# Substitutions in a helical minibinder against a Desulfovibrionaceae amino acid-binding protein

The starting design is a 76-residue minibinder that lays two helices against an amino acid-binding protein from Desulfovibrionaceae. All structures and binding effects described here come from computation, not measurement.

Target sequence: MFEKSVTKKMQDIVLGGRVPAKQVCREIKKPYSTLLRELNPFDNHAKLGAETMFEIVKATHNVSILEFMARELGYTLMPMERDNPVGRPKGRKTTERVRRQAATM

Starting design: SLSEDDKEEIAAIKFLIRIYIKSAFEQGKIEVVKEAYEEALELIDIRTKKNGLEKLADEFKEIARERAEEAIKALQ

The binder's first helix runs past target K22, Y32, L36 and R37 to the target loop around N40 and F42. Its second helix also meets F42 and reaches target K8, L15 and G16. Substitutions are always in the binder, and each variant is made from the best design so far, called the parent.

## F15W

Binder F15 rests against target S33, L36 and R37. Benchmarked against the parent, the F15W variant ranks far lower for predicted binding. Tryptophan keeps L36 and R37 but loses S33, and binder I19 loses its hold on target N40. The larger ring probably shifts the helix.

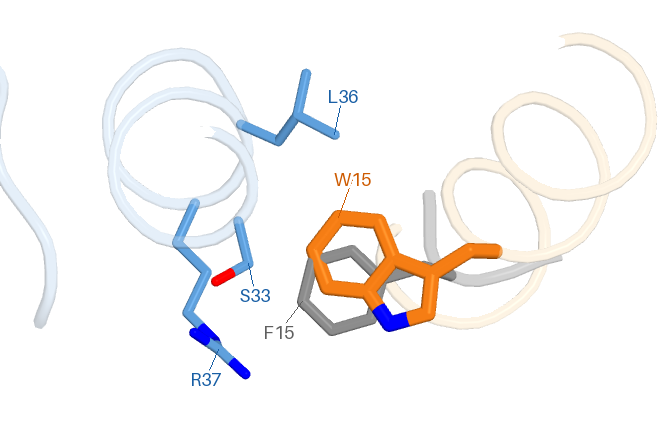
F15W beside target S33, L36 and R37, with the old side chain gray, the new one orange and target residues blue. Only one of the repeated predictions is pictured each time, with dashes for its possible hydrogen bonds; the text goes by what most predictions agree on, which may be fewer bonds.

## E8R, A12R, E35R and R47D

Binder E8 pairs with target K22, A12 touches Y32, E35 touches F42, and R47 hydrogen-bonds to the L15 backbone. With these four substitutions, the binder is predicted to bind much less readily. No reliable pose emerges. Arginine facing K22 could be repulsive, but the individual effects cannot be separated.

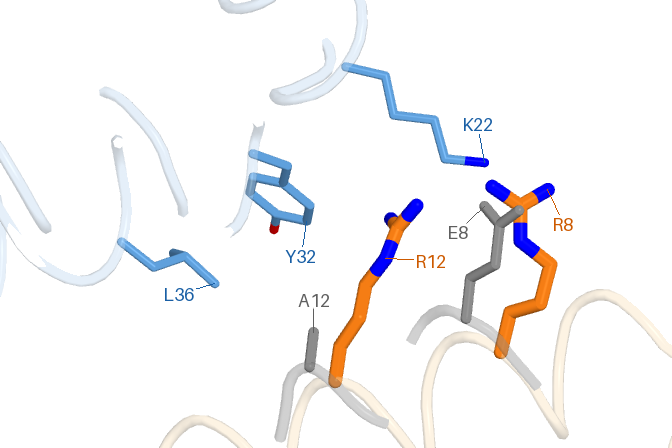
A12R and E8R with target K22, Y32 and L36.

## F15V

Valine replaces the binder ring that spans target S33, L36 and R37. Predicted binding for F15V versus the parent is far weaker. V15 only grazes L36. Taken with the tryptophan result, this suggests a site that fits phenylalanine closely.

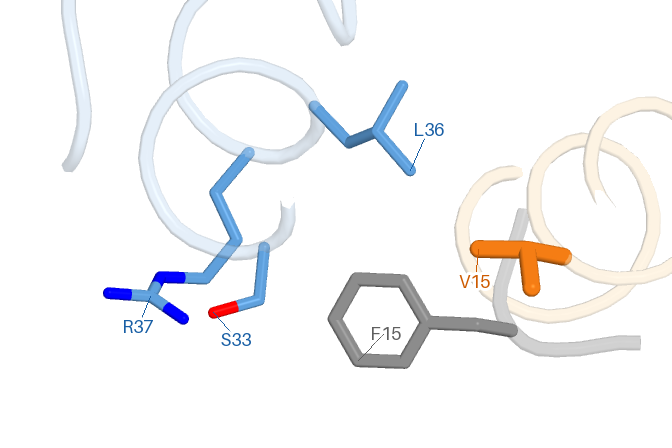
F15V with target S33, L36 and R37.

## I19H

Binder I19 lies against target R37 and N40, with a backbone hydrogen bond to N40. The I19H variant ranks about level with the parent for predicted binding, and the parent stays. Histidine hydrogen-bonds to target N40 and D43, while binder F15 loses target S33. Gains and losses may cancel.

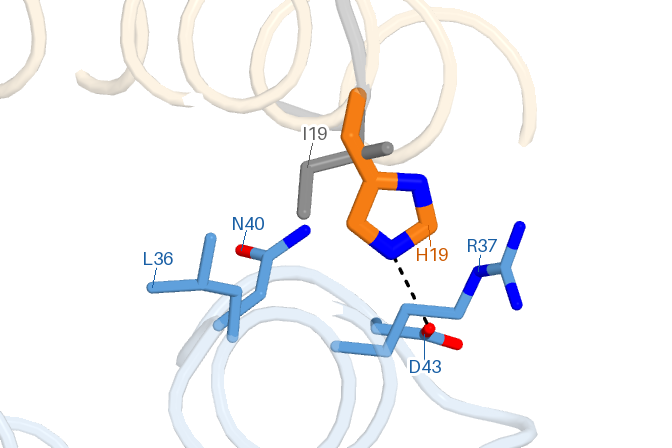
I19H with target L36, R37, N40 and D43.

## I19Y, S23E, E35Y and E39Q

Binder I19 contacts target R37 and N40, S23 hydrogen-bonds to N40, and E35 and E39 touch F42, with E39 also pairing with K8. So substituted, the binder is expected to bind far less readily. Both hydrogen bonds to N40 disappear, E23 sits near the like-charged target D43, and Q39 reduces the K8 salt bridge to a hydrogen bond. Any of these may outweigh the new contacts of Y19 with target D43 and Y35 with target F2.

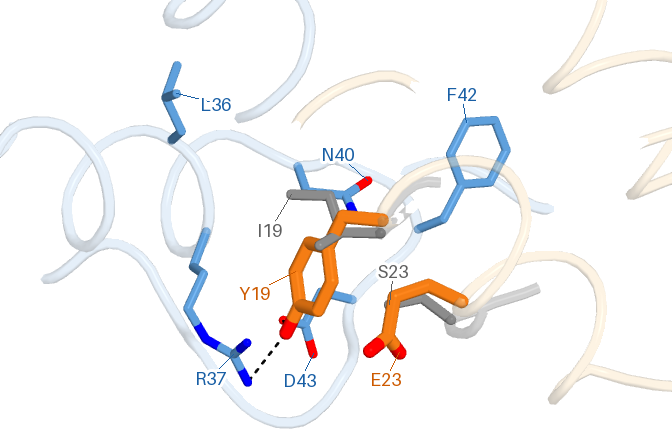
I19Y and S23E with target L36, R37, N40, F42 and D43.

## E8M, L16R and K50L

Binder E8 forms a salt bridge with target K22, L16 touches L36, and K50 hydrogen-bonds to the G16 backbone. Relative to the parent, computed binding is much weaker. The variant has no dependable placement. Removing a charge pair and putting arginine against a hydrophobic leucine are both plausible causes.

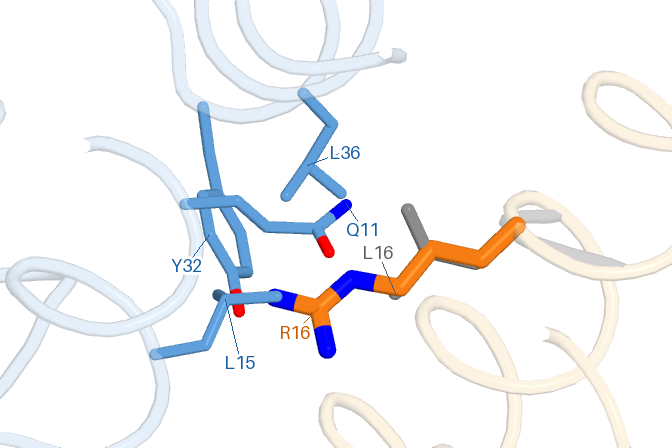
L16R, with the variant laid onto the parent's pose, near target Q11, L15, Y32 and L36.

## I19V, E35L and L43F

Binder I19 meets target R37 and N40, E35 meets F42, and L43 just brushes Q11. Compared with the parent, this variant ranks far lower for predicted binding. Its pose is uncertain, so contacts offer no explanation.

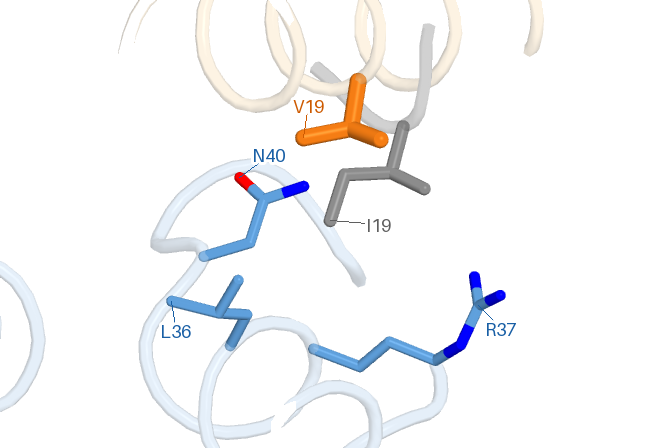
I19V with target L36, R37 and N40.

## I19F

Phenylalanine replaces the binder isoleucine beside target R37 and N40. Carrying I19F, the binder is predicted to bind much less readily. F19 reaches target D43, but the backbone bond to N40 goes, and binder F15 loses target S33 and R37. A bulky ring without histidine's hydrogen-bonding ability seems to suit this polar patch poorly.

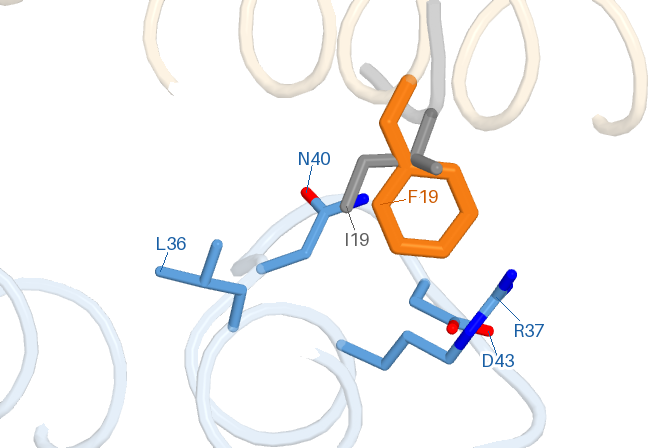
I19F with target L36, R37, N40 and D43.

## I19E, R47M and K50L

Binder I19 sits against target R37 and N40, while R47 and K50 hydrogen-bond to the backbones of target L15 and G16. Predicted binding is stronger than the parent's, and this variant becomes the new parent.

E19 forms a salt bridge with R37 and retains the backbone bond to N40. M47 and L50 give up their hydrogen bonds but still lie against L15 and G16, and binder E9 gains a hydrogen bond to target Y32. Charge pairing at one site and nonpolar packing at the other may both help, though no substitution is isolated.

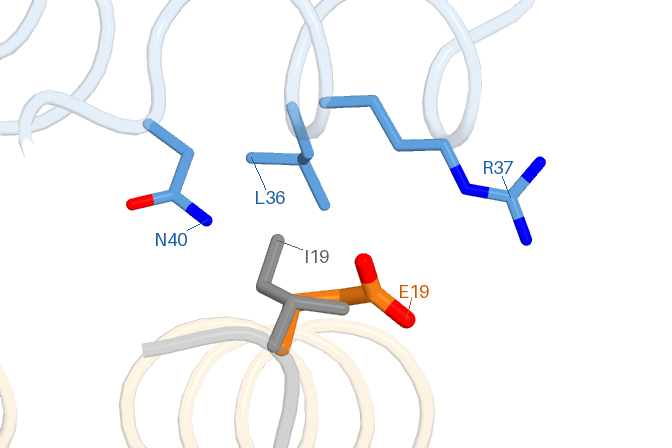
I19E with target L36, R37 and N40.

## F15N, Y20P, Q27N and L43K

Binder F15 covers target S33, L36 and R37, and Y20 hydrogen-bonds to Q11 while lying along N40, P41 and F42. Binder Q27 bonds to the target F42 backbone, and L43 touches L15. Set against the parent, the variant ranks far lower for computed binding. No trustworthy pose results. Two central aromatic rings are gone, and proline probably disrupts the helix.

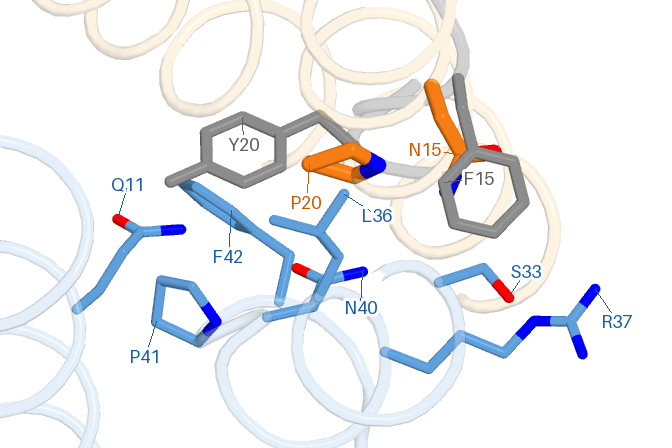
Y20P and F15N, with the variant laid onto the parent's pose, near target Q11, S33, L36, R37, N40, P41 and F42.

## A24R

Binder A24 makes only glancing contact with target F42. With A24R, the binder is expected to bind far less readily. The complex cannot be placed with confidence, possibly because a long, charged side chain has no room beside F42.

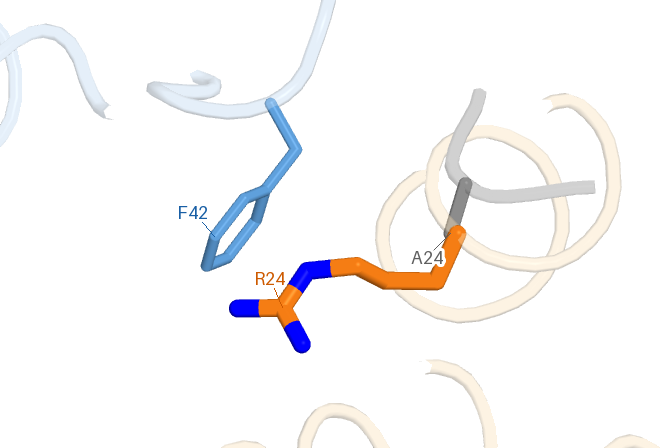
A24R with target F42.

## E9V

Binder E9 lies against target Y32 and hydrogen-bonds to it. For E9V versus the parent, modelled binding is far weaker. Valine makes no persistent target contact, and binder D5 loses a salt bridge to target K22. The glutamate likely helps anchor this end of the helix.

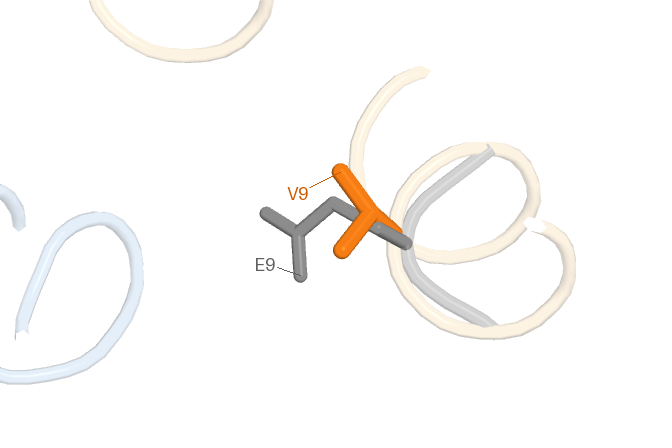
E9V, with the parent laid onto the variant's pose and no target residue close enough to be drawn.

## A12Q, A36L, E39L and I46M

Binder A12 touches target Y32, A36 and E39 touch F42, E39 pairs with K8, and I46 skims L15 and G16. Benchmarked against the parent, this variant ranks much lower for predicted binding. It finds no reliable pose. Enlarging two interface alanines and removing a salt bridge could each contribute.

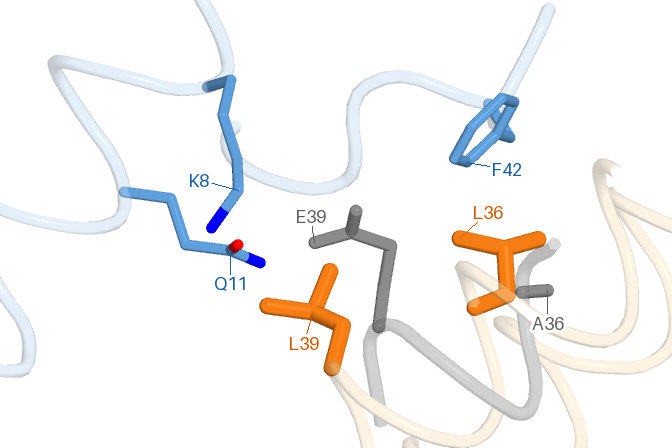
E39L and A36L with target K8, Q11 and F42.

## S23A

Binder S23 hydrogen-bonds to target N40 and touches F42 and D43. With S23A, the binder is predicted to bind more readily, and the substitution is carried forward. Alanine keeps the F42 and D43 contacts without the hydrogen bond. Its greater helix propensity and nonpolar surface probably more than repay that loss.

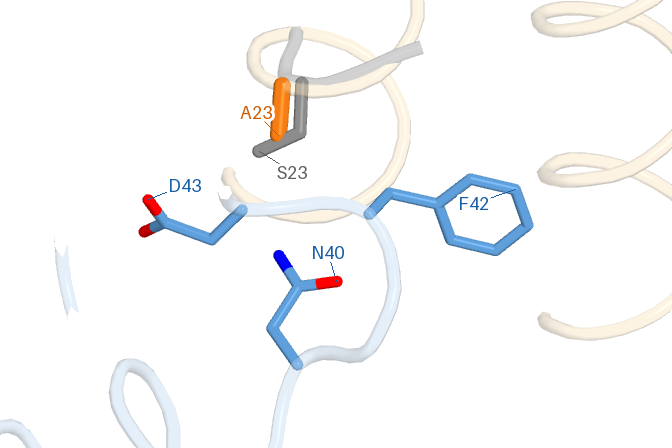
S23A with target N40, F42 and D43.

## L16I, Q27N, A36L and E39I

Binder L16 lightly touches target L15 and L36, Q27 bonds to the F42 backbone, and A36 and E39 rest on F42. Against the parent, computed binding is far weaker. I16 meets target L36, and binder N27 and L36 keep their F42 contacts, but I39 leaves F42 for target F2 and K8. Binder E19 also loses its backbone bond to target N40, suggesting that added bulk displaces the binder from the loop.

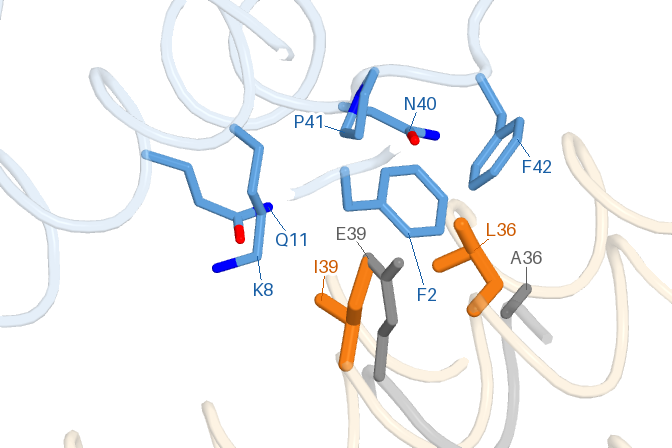
E39I and A36L with target F2, K8, Q11, N40, P41 and F42.

## A36M

Binder A36 sits against target F42. Compared with the parent, A36M ranks lower for predicted binding. Methionine touches the same ring and gains no other partner. The contacts do not explain the drop, although crowding would fit both this result and the variants containing A36L.

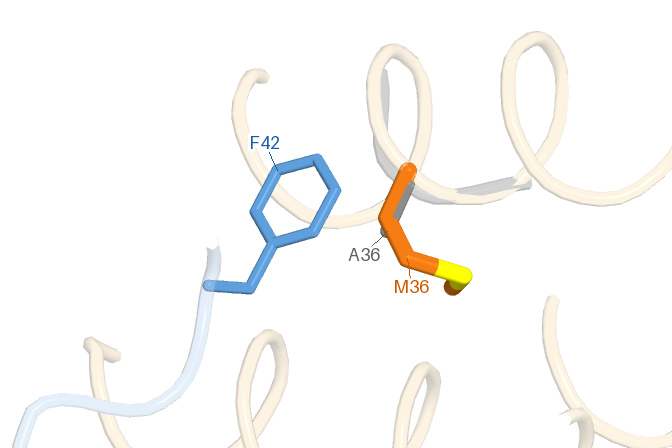
A36M with target F42.

## A11K, F25A, Q27H and A40L

Binder Q27 hydrogen-bonds to the target F42 backbone, whereas A11, F25 and A40 have no lasting target contact. With these substitutions, the binder is expected to bind more readily, and all four are kept. H27 preserves the hydrogen bond, the other three still lack steady contacts, and binder A24 now rests on F42. The helices may settle differently around that ring, but no single substitution can be credited.

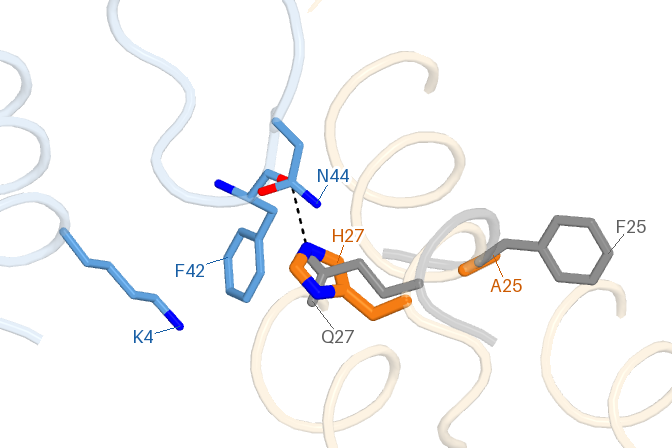
Q27H and F25A with target K4, F42 and N44.

## The resulting design

The best design overall combines A11K, I19E, S23A, F25A, Q27H, A40L, R47M and K50L. It ranks far above the starting design for predicted binding, with a confidently modelled interface.

Final sequence: SLSEDDKEEIKAIKFLIREYIKAAAEHGKIEVVKEAYEELLELIDIMTKLNGLEKLADEFKEIARERAEEAIKALQ

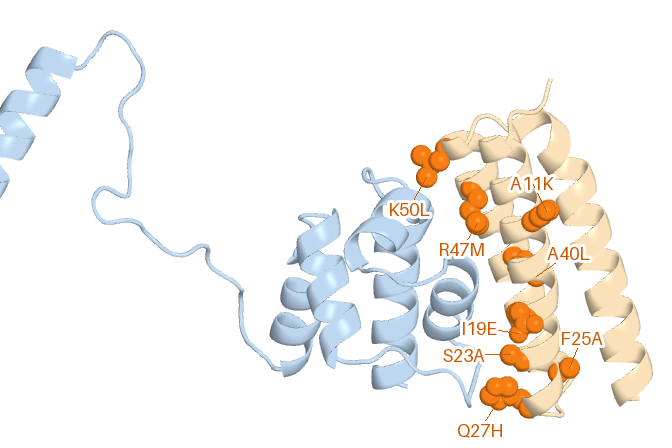
The final complex, with the target pale blue, the binder pale orange and side chains that differ from the start as orange spheres.

## What the target wants from a binder

The predictions favor a close fit around target F42, with alanines at binder positions 23, 24 and 36, Y20 alongside, and a hydrogen bond from position 27 to the F42 backbone. They also favor phenylalanine at binder position 15, against target S33, L36 and R37, and glutamate at position 9, against target Y32. Binder position 19 appears to suit a polar side chain, with glutamate pairing with target R37 in the best design.

With less direct support, the predictions favor acidic residues facing the target's lysines: binder D5 and E8 at K22, E35 at K4 and E39 at K8. Nonpolar side chains at binder positions 47 and 50 are compatible with target L15 and G16.

The changes to avoid are a much larger or smaller residue at binder position 15, phenylalanine at 19, valine at 9, and long side chains at 24 or 36.